Designing a nanobody against an Enterococcus TfoX C-terminal domain

How can a binder cover a patch of oily side chains without stranding the polar groups among them? That is the problem posed by this largely helical site on a TfoX C-terminal domain-containing protein from Enterococcus. Methionines, an isoleucine and a phenylalanine lie among several glutamates, an asparagine and a lysine, and any polar group that loses its water needs a partner in return. All structures and binding outcomes described here come from computation, not measurement.

Target sequence: MDFEGVPGIGPVTVEKLRKVGITSLEELEEIGSMNAFLMVREMVDKGACLSFLYGLEGAVQKKRSKELSISTKEKLRRFVQSLNQEQ

Starting nanobody: QVQLVESGGGVVQTGDSLMLSCTVSGHISGKSWVGWFRQTPRKQREFVAAIHWGSGITIYGNSVKGRFTVSRDNAKNMVYLRMNSLKPEDTAVYFCAVMEPRSGTVIDPEDYNYWGQGTQVTVSS

Here is the predicted structure of the unmutated complex.
């Protein structure tokens, strides 16, 4: 199954995921939003930001990004902050 | 349930190549990651590289990108780390580790469930 009908991720995000070898929602779920974000940020889009990560996690949870819980968003925000501090 | 044994460490010269192996005993889910970390005295374990067991997708740490390659052989339950253009700064104990699905992110050693004992790599100047 590809990304057909997945809320929260559009054609631009799908193309970025495909460039790093993630070609289906099942693969994205297996890889995880944070790991997929690392791959995209490194290989495709150095400017990938927190809202992009929210979209990936939304796809994994089958929710729009604004429907993610406060604790989920805080976990993702801390993750991105840790990446910026390391480089 | 999962046991890991690293091998292939040793003493080499600056500019040399070396290949480490990690033998994994037990079942590895296709959704798991196998990672390599390294540690020097006085420092925390540094993420080196990881490979997704099922898909073969790889992630590399900034300090080794372009020089190191991680690969796996699913049939033999083995993971390899090919290290090229070695520098004295690469001197460390290298560990392989397994992260079960949904445990976290490959760059955080605390998210890994099983660890090997490590193998020493020493790069002489």
């Amino acid at each position: 199954m590809d990304f057909e009908g997945v809320p929260g991720i559009g054609p631009v995000t799908v193309e970025k995921l495909r460039k790093v070898g993630i070609t289906s929602l099942e693969e994205l779920e297996e890889i995880g939003s944070m790991n997929a974000f690392l791959m995209v940020r490194e290989m495709v889009d150095k400017g990938a930001c927190l809202s992009f990560l929210y979209g990936l996690e939304g796809a994994v949870q089958k929710k729009r990004s604004k429907e993610l819980s406060i604790s989920t968003k805080e976990k993702l925000r801390r993750f991105v902050q840790s990446l910026n501090q390391e480089q | 349930q999962v046991q890991l044994v690293e091998s292939g460490g040793g003493v080499v010269q600056t500019g040399d190549s070396l290949m480490l192996s990690c033998t994994v005993s037990g079942h590895i889910s296709g959704k798991s990651w196998v990672g390599w970390f390294r540690q020097t005295p006085r420092k925390q374990r540094e993420f080196v590289a990881a490979i997704h067991w099922g898909s073969g997708i790889t992630i590399y740490g900034n300090s080794v990108k372009g020089r190191f390659t991680v690969s796996r052989d699913n049939a033999k339950n083995m993971v390899y780390l090919r290290m090229n253009s070695l520098k004295p700064e690469d001197t460390a104990v290298y560990f392989c580790a397994v992260m079960e699905p949904r445990s976290g992110t490959v760059i955080d050693p605390e998210d890994y469930n099983y660890w090997g004992q490590g193998t020493q790599v020493t790069v002489s100047s």

Residues are numbered sequentially along each chain, not by an antibody scheme. Every mutation is in the binder, and each variant is made from and compared with the parent, the best design so far.

1. What happens when CDR3 takes Met99 to Asn and Arg102 to Ser? Met99 only grazes target Asn35, and Arg102 has no lasting target contact. Prediction: The variant ranks worse and is dropped. Neither new residue holds on to the target, so the contacts do not explain the loss.

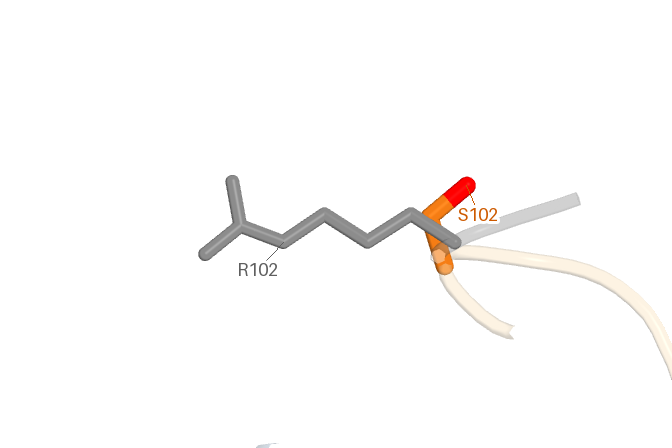
Arg102 to Ser, with the old side chain gray and the new one orange; target residues, blue in close-ups, are too distant to appear here. These views use one predicted model apiece and draw its polar contacts as dashes; the description keeps to bonds found in a majority of the models.

2. How does the binder fare with Ile59 to Val in CDR2 and Thr105 to His in CDR3? Ile59 rests on target Met39, while Thr105 lies against target Met34 and Phe79 and hydrogen-bonds to Asn35. Prediction: It ranks far worse, and the parent stays. No reliable bound arrangement emerges. The histidine ring may be too bulky for the threonine's place, though the shorter valine could also cost packing.

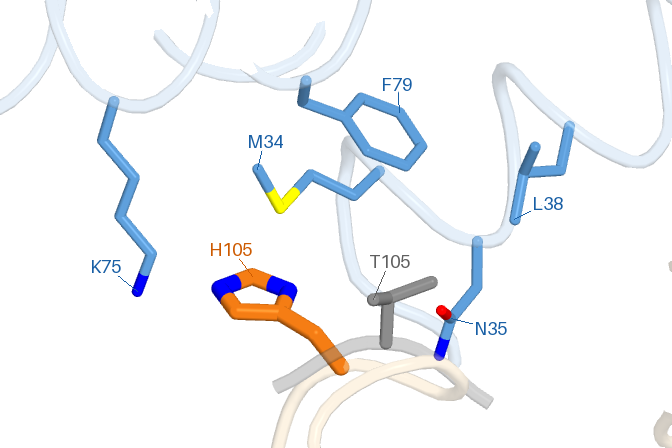
Thr105 to His beside target Met34, Asn35 and Phe79.

3. What follows from Trp33 to Asn in CDR1 and Ser55 to Met in CDR2? Trp33 covers target Ile31 and Asn35, whereas Ser55 has no steady partner on the target. Prediction: Predicted affinity is much lower, and the pair is discarded. The binder cannot be placed with confidence. Losing the broad indole surface is a plausible cause, but Met55 may share the blame.

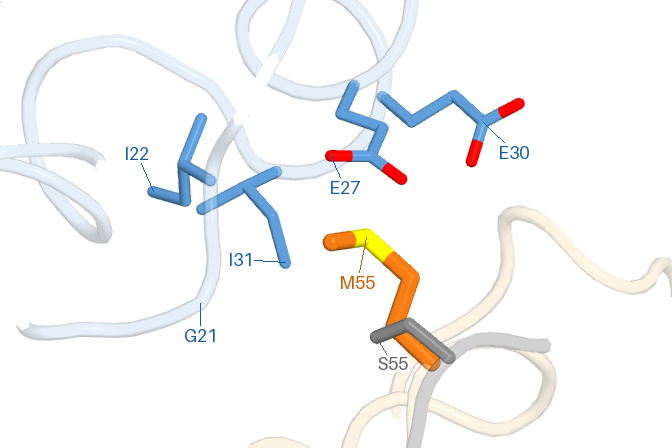
Ser55 to Met near target Glu27, Glu30 and Ile31.

4. What does Val106 to Asn do on its own? This CDR3 valine sits against target Asn35 and hydrogen-bonds to it through the backbone. Prediction: The variant ranks far worse, so valine stays. No dependable complex is found. Asparagine has the same backbone groups to offer, which suggests that the valine side chain matters, perhaps by holding the loop in position.

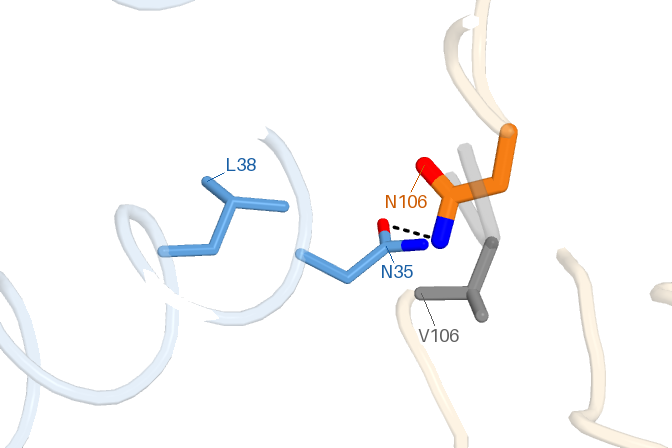
Val106 to Asn with target Asn35 and Leu38.

5. What about Ile57 to Leu in CDR2 with Gly104 to Tyr in CDR3? Ile57 contacts target Met39, and Gly104 brushes target Asn35. Prediction: The ranking is essentially unchanged, and the parent is retained. Leu57 reaches target Gly21 and Ile31 as well as Met39, while binder Tyr104 and Ser103 make backbone hydrogen bonds to target Asn35 and Lys75, respectively. The added contacts bring no net benefit, possibly because replacing a flexible glycine has its own cost.

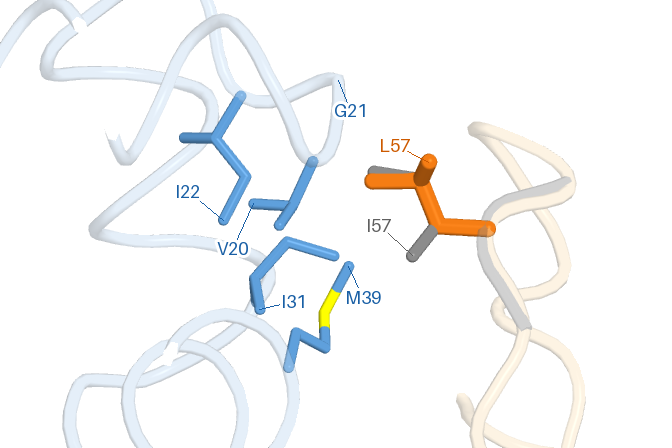
Ile57 to Leu among target Gly21, Ile31 and Met39.

6. How does Ile57 to Lys compare, putting a charged side chain where isoleucine touches target Met39? Prediction: This variant ranks better and becomes the parent. Lys57 lies along target Gly21, Ile22, Ile31 and Met39, hydrogen-bonds to the Gly21 backbone and forms a salt bridge with Glu27. Binder Trp33 also gains a hydrogen bond to the target Ile31 backbone. Lysine probably suits this mixed surface because its hydrocarbon stem covers nonpolar atoms while its charged tip finds oxygen partners.

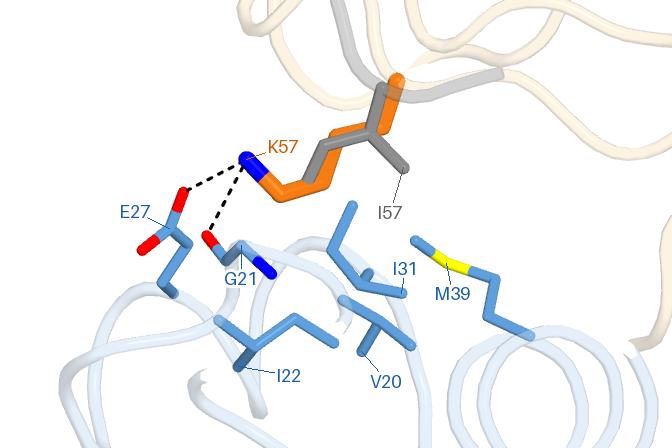
Ile57 to Lys with target Gly21, Glu27, Ile31 and Met39.

7. What is the effect of Val106 to Leu, which enlarges the residue that nestles against target Asn35 and bonds to it through the backbone? Prediction: Predicted affinity is far lower, and valine is kept. The binder has no convincing placement. Since both polar asparagine and nonpolar leucine fail here, the requirement seems to involve valine's compact shape and not just its oiliness.

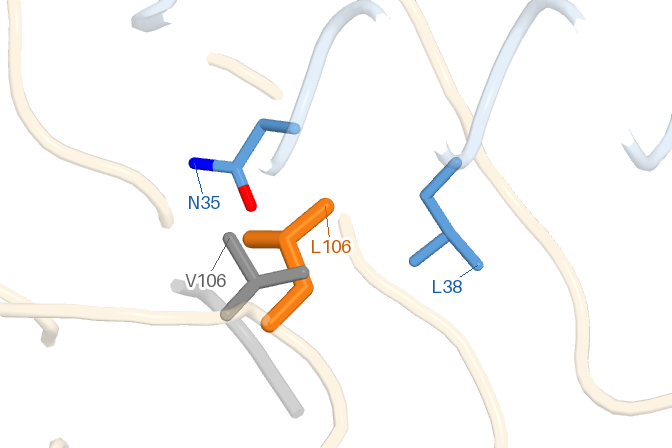
Val106 to Leu next to target Asn35 and Leu38.

8. What comes of Lys57 to Ile together with Pro109 to Glu in CDR3? Lys57 bonds to target Gly21 and Glu27 and covers nearby nonpolar residues; Pro109 makes no regular contact. Prediction: The pair ranks far worse and is not kept. The binder shifts, with Ile57 on target Val20 and Met39 and Glu109 unengaged. Binder Trp33 trades target Ile31 for Met39, and binder Asn62 reaches target Glu86. Losing the lysine's polar anchors likely contributes, given variant 6, and removing the proline may add to the damage.

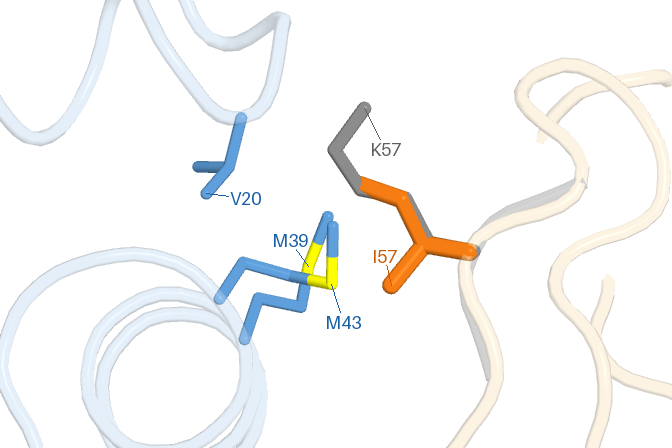
Lys57 to Ile near target Val20, Met39 and Met43, with the old binder laid onto the new pose.

9. Where do Ile59 to Trp and Val106 to Thr lead? In this parent Ile59 spans target Asn35, Leu38 and Met39, and Val106 holds Asn35. Prediction: They lead to much lower predicted affinity, leaving the parent in place. No trustworthy pose results. Threonine mimics valine's shape but swaps a methyl for a hydroxyl, and tryptophan needs far more room than isoleucine, so either could be responsible.

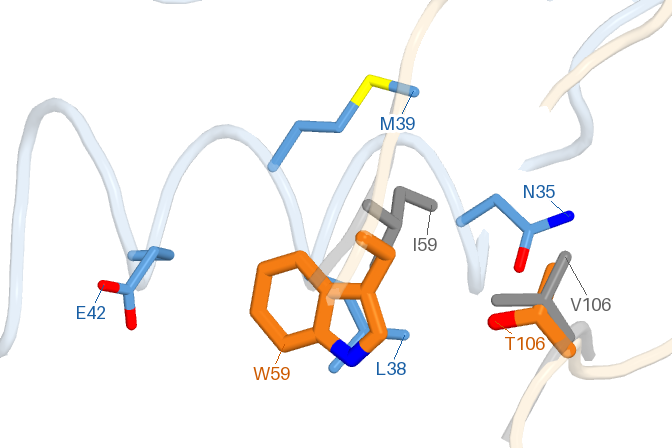
Ile59 to Trp and Val106 to Thr with target Asn35, Leu38, Met39 and Glu42.

10. How do Lys57 to Arg and Gly104 to Asp perform? Lys57 links target Gly21 and Glu27, while Gly104 skims target Met34, Asn35 and Lys75. Prediction: The variant ranks far worse and is set aside. Arg57 keeps both polar links and Asp104 pairs with target Lys75, but the arginine's packing shrinks to target Met39. Binder Trp33 loses its hydrogen bond, Val106 its packing, and framework Lys65 its salt bridge to target Glu42. The new charge pair apparently cannot repay these scattered losses.

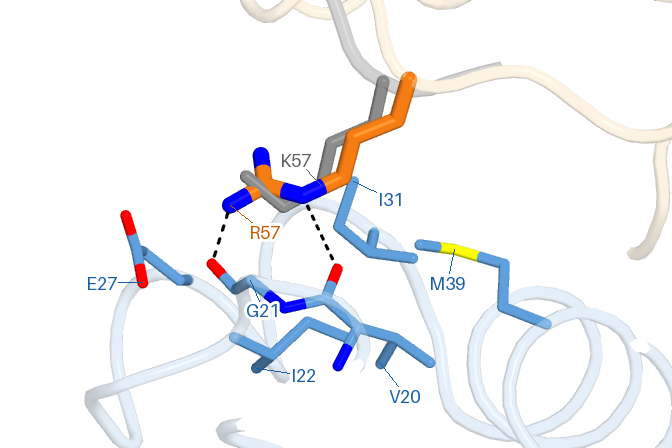
Lys57 to Arg with target Gly21, Glu27, Ile31 and Met39.

11. What results from Ser55 to Asn and Gly104 to Ser? Both old residues make only glancing contact, Ser55 with target Ile31 and Gly104 with target Met34, Asn35 and Lys75. Prediction: Predicted affinity is lower, so neither is adopted. Asn55 still hardly meets Ile31, and Ser104 adds a backbone hydrogen bond to Asn35. Binder Trp33 loses its bond to the target Ile31 backbone, which may outweigh that gain.

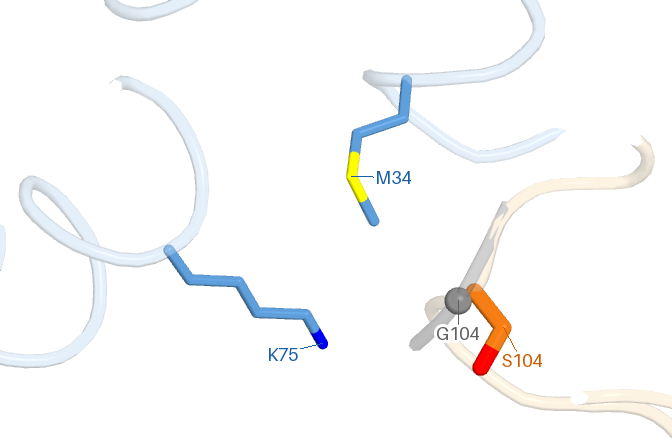
Gly104 to Ser near target Met34 and Lys75.

12. How does CDR3 respond to Ser103 to Asp and Val106 to Ile? Ser103 lightly touches target Met34 and Lys75, and Val106 is seated on target Asn35. Prediction: The design ranks far worse, and the parent stands. Its binding geometry is left uncertain. Even one extra carbon at position 106 may be too much, in line with the leucine result, although Asp103 cannot be cleared.

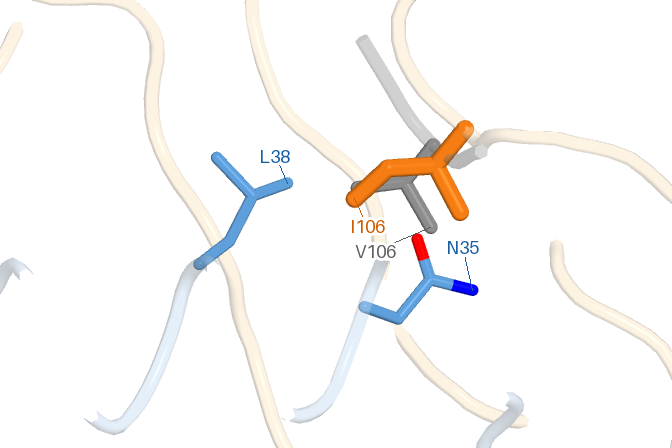
Val106 to Ile beside target Asn35 and Leu38.

13. What do Ser55 to Gly and Thr105 to Asp bring? Ser55 grazes target Ile31; Thr105 contacts target Met34 and Phe79 and hydrogen-bonds to Asn35. Prediction: This combination ranks worse and is left behind. Gly55 has no steady contact. Asp105 stays against Met34 and Phe79 without the Asn35 bond, while binder Gly104 gains a backbone bond to that asparagine. A carboxylate beside two nonpolar side chains is probably costly, and glycine may loosen CDR2.

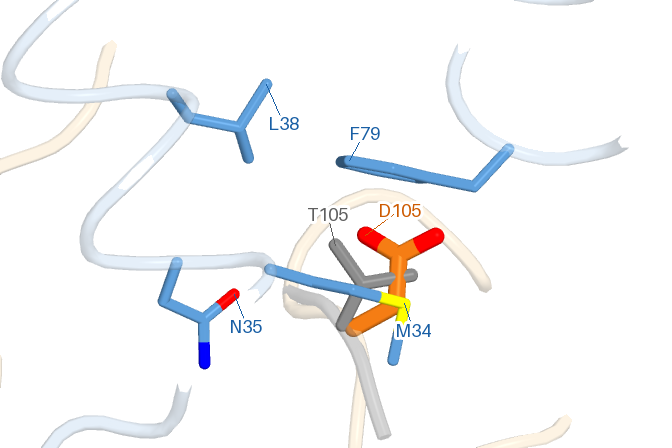
Thr105 to Asp with target Met34, Asn35 and Phe79.

14. What if Lys57 to Arg accompanies Val106 to Tyr? The lysine bonds to target Gly21 and Glu27, and the valine sits on target Asn35. Prediction: Predicted affinity is far lower, and the parent is unchanged. No credible pose is available to inspect. A large ring at position 106 is a reasonable suspect, but Arg57 also appears in the poorly ranked variant 10.

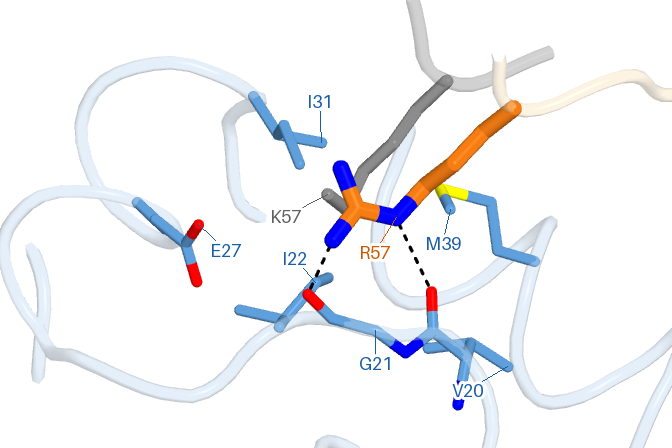
Lys57 to Arg amid target Gly21, Ile22, Glu27 and Met39.

15. How do Ser55 to His and Ser103 to Glu work out? Ser55 just reaches target Ile31, and Ser103 just reaches target Met34 and Lys75. Prediction: The variant ranks worse and is not carried forward. His55 hydrogen-bonds to target Glu27 and Glu30, and Glu103 forms a salt bridge with Lys75, yet binder Val106 no longer packs against target Asn35. That loss may matter more than the added polar links, which must compete with water.

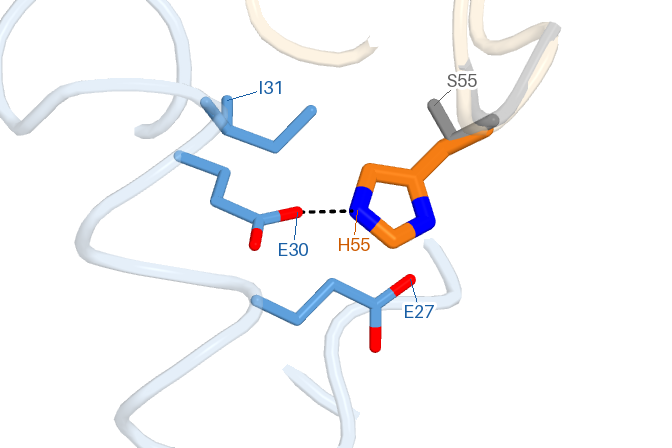
Ser55 to His with target Glu27, Glu30 and Ile31.

16. How does Ser55 to His fare alongside Pro101 to Ala in CDR3? Ser55 has its faint contact with target Ile31, and Pro101 has no persistent one. Prediction: Predicted affinity is higher, and both mutations enter the parent. His55 hydrogen-bonds to target Glu27 and Glu30 and leans on Glu27 and Ile31, while binder His52 gains a bond to the target Glu30 backbone. A ring that can both donate hydrogen bonds and pack seems suited to this acidic edge. Ala101 has no steady contact but could alter its loop, so the credit cannot be assigned.

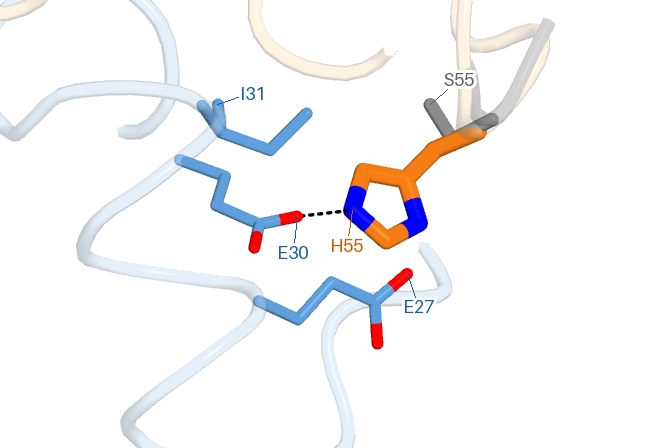
Ser55 to His beside target Glu27, Glu30 and Ile31.

17. What is the outcome of Arg102 to Ser with Thr105 to Ser? Arg102 now rests on target Glu30, and Thr105 meets target Met34 and Phe79 while bonding to Asn35. Prediction: The variant ranks better and takes over as parent. Ser102 keeps the Glu30 contact and hydrogen-bonds to the target Glu29 backbone. Ser105 retains the packing but gives up the Asn35 bond, and the backbone of binder Gly104 supplies one instead. Binder His52 also settles against target Glu30. Smaller side chains may let CDR3 fit more closely, though neither mutation is tested alone.

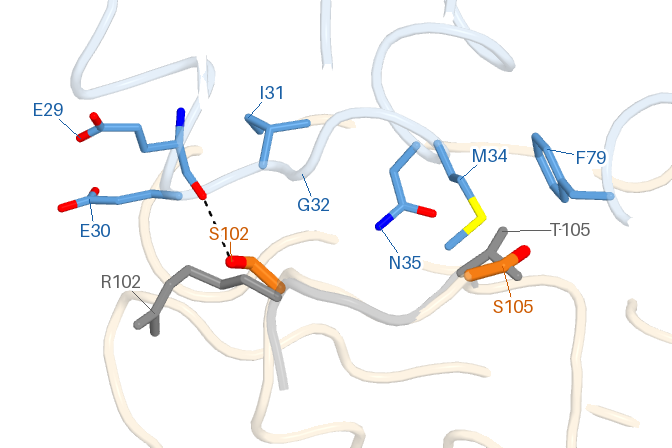
Thr105 to Ser and Arg102 to Ser with target Glu29, Glu30, Met34, Asn35 and Phe79.

18. What happens with Ser102 to Asn and Ser105 to Gly? Ser102 engages target Glu29 and Glu30, and Ser105 lies against target Met34 and Phe79. Prediction: Predicted affinity is much lower, so both serines stay. Asn102 preserves the serine's contacts and adds target Gly32, and binder Asp111 gains a salt bridge to target Lys75. Gly105, however, scarcely reaches Met34, Asn35 or Phe79. Lost packing and a floppier loop are the likelier explanation, though Asn102 may contribute.

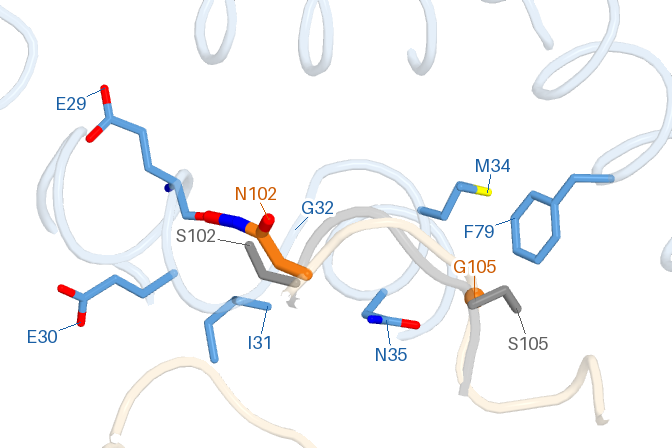
Ser102 to Asn and Ser105 to Gly with target Glu29, Glu30, Gly32, Met34 and Phe79.

The best design overall is variant 17, which carries Ser55 to His, Ile57 to Lys, Pro101 to Ala, Arg102 to Ser and Thr105 to Ser. It ranks far better than the starting nanobody, and its interface is predicted with confidence.

Final sequence: QVQLVESGGGVVQTGDSLMLSCTVSGHISGKSWVGWFRQTPRKQREFVAAIHWGHGKTIYGNSVKGRFTVSRDNAKNMVYLRMNSLKPEDTAVYFCAVMEASSGSVIDPEDYNYWGQGTQVTVSS

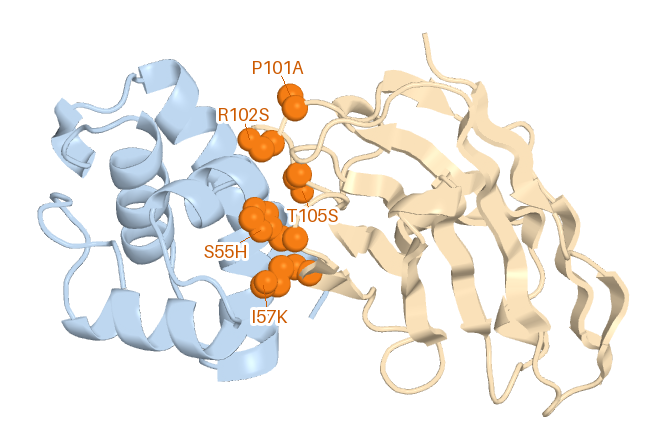
The whole final complex, with the target pale blue, the binder pale orange and the side chains that differ from the start as orange spheres.

What does this target want from a binder? The predictions favor a close fit around target Asn35 and its nonpolar neighbors. Binder Trp33 covers target Ile31 and Asn35, binder Ile59 spans target Asn35, Leu38 and Met39, and binder Ile107 meets target Phe79. Valine is strongly preferred at binder position 106, where every replacement tried, alone or paired, ranks far worse. Position 105 appears to need a small, uncharged side chain, serine or threonine, against target Met34 and Phe79.

Around this center, the predictions favor hydrogen-bond donors for the target's glutamates and backbone oxygens. Binder Lys57 has the clearest support, combining packing with bonds to target Gly21 and Glu27, and framework Lys65 pairs with target Glu42. Binder His52, His55 and Ser102 line the target stretch from Glu27 to Ile31, although His55 and Ser102 each improve the ranking in only one of the two pairings tried.

The predictions argue against replacing binder Val106 and, less directly, against removing Trp33 or putting bulk, negative charge or glycine at position 105. Acidic residues at binder positions 103 and 104 appear only in variants that rank worse, even when they pair with target Lys75. An added polar contact seems worth having only when the central packing survives it.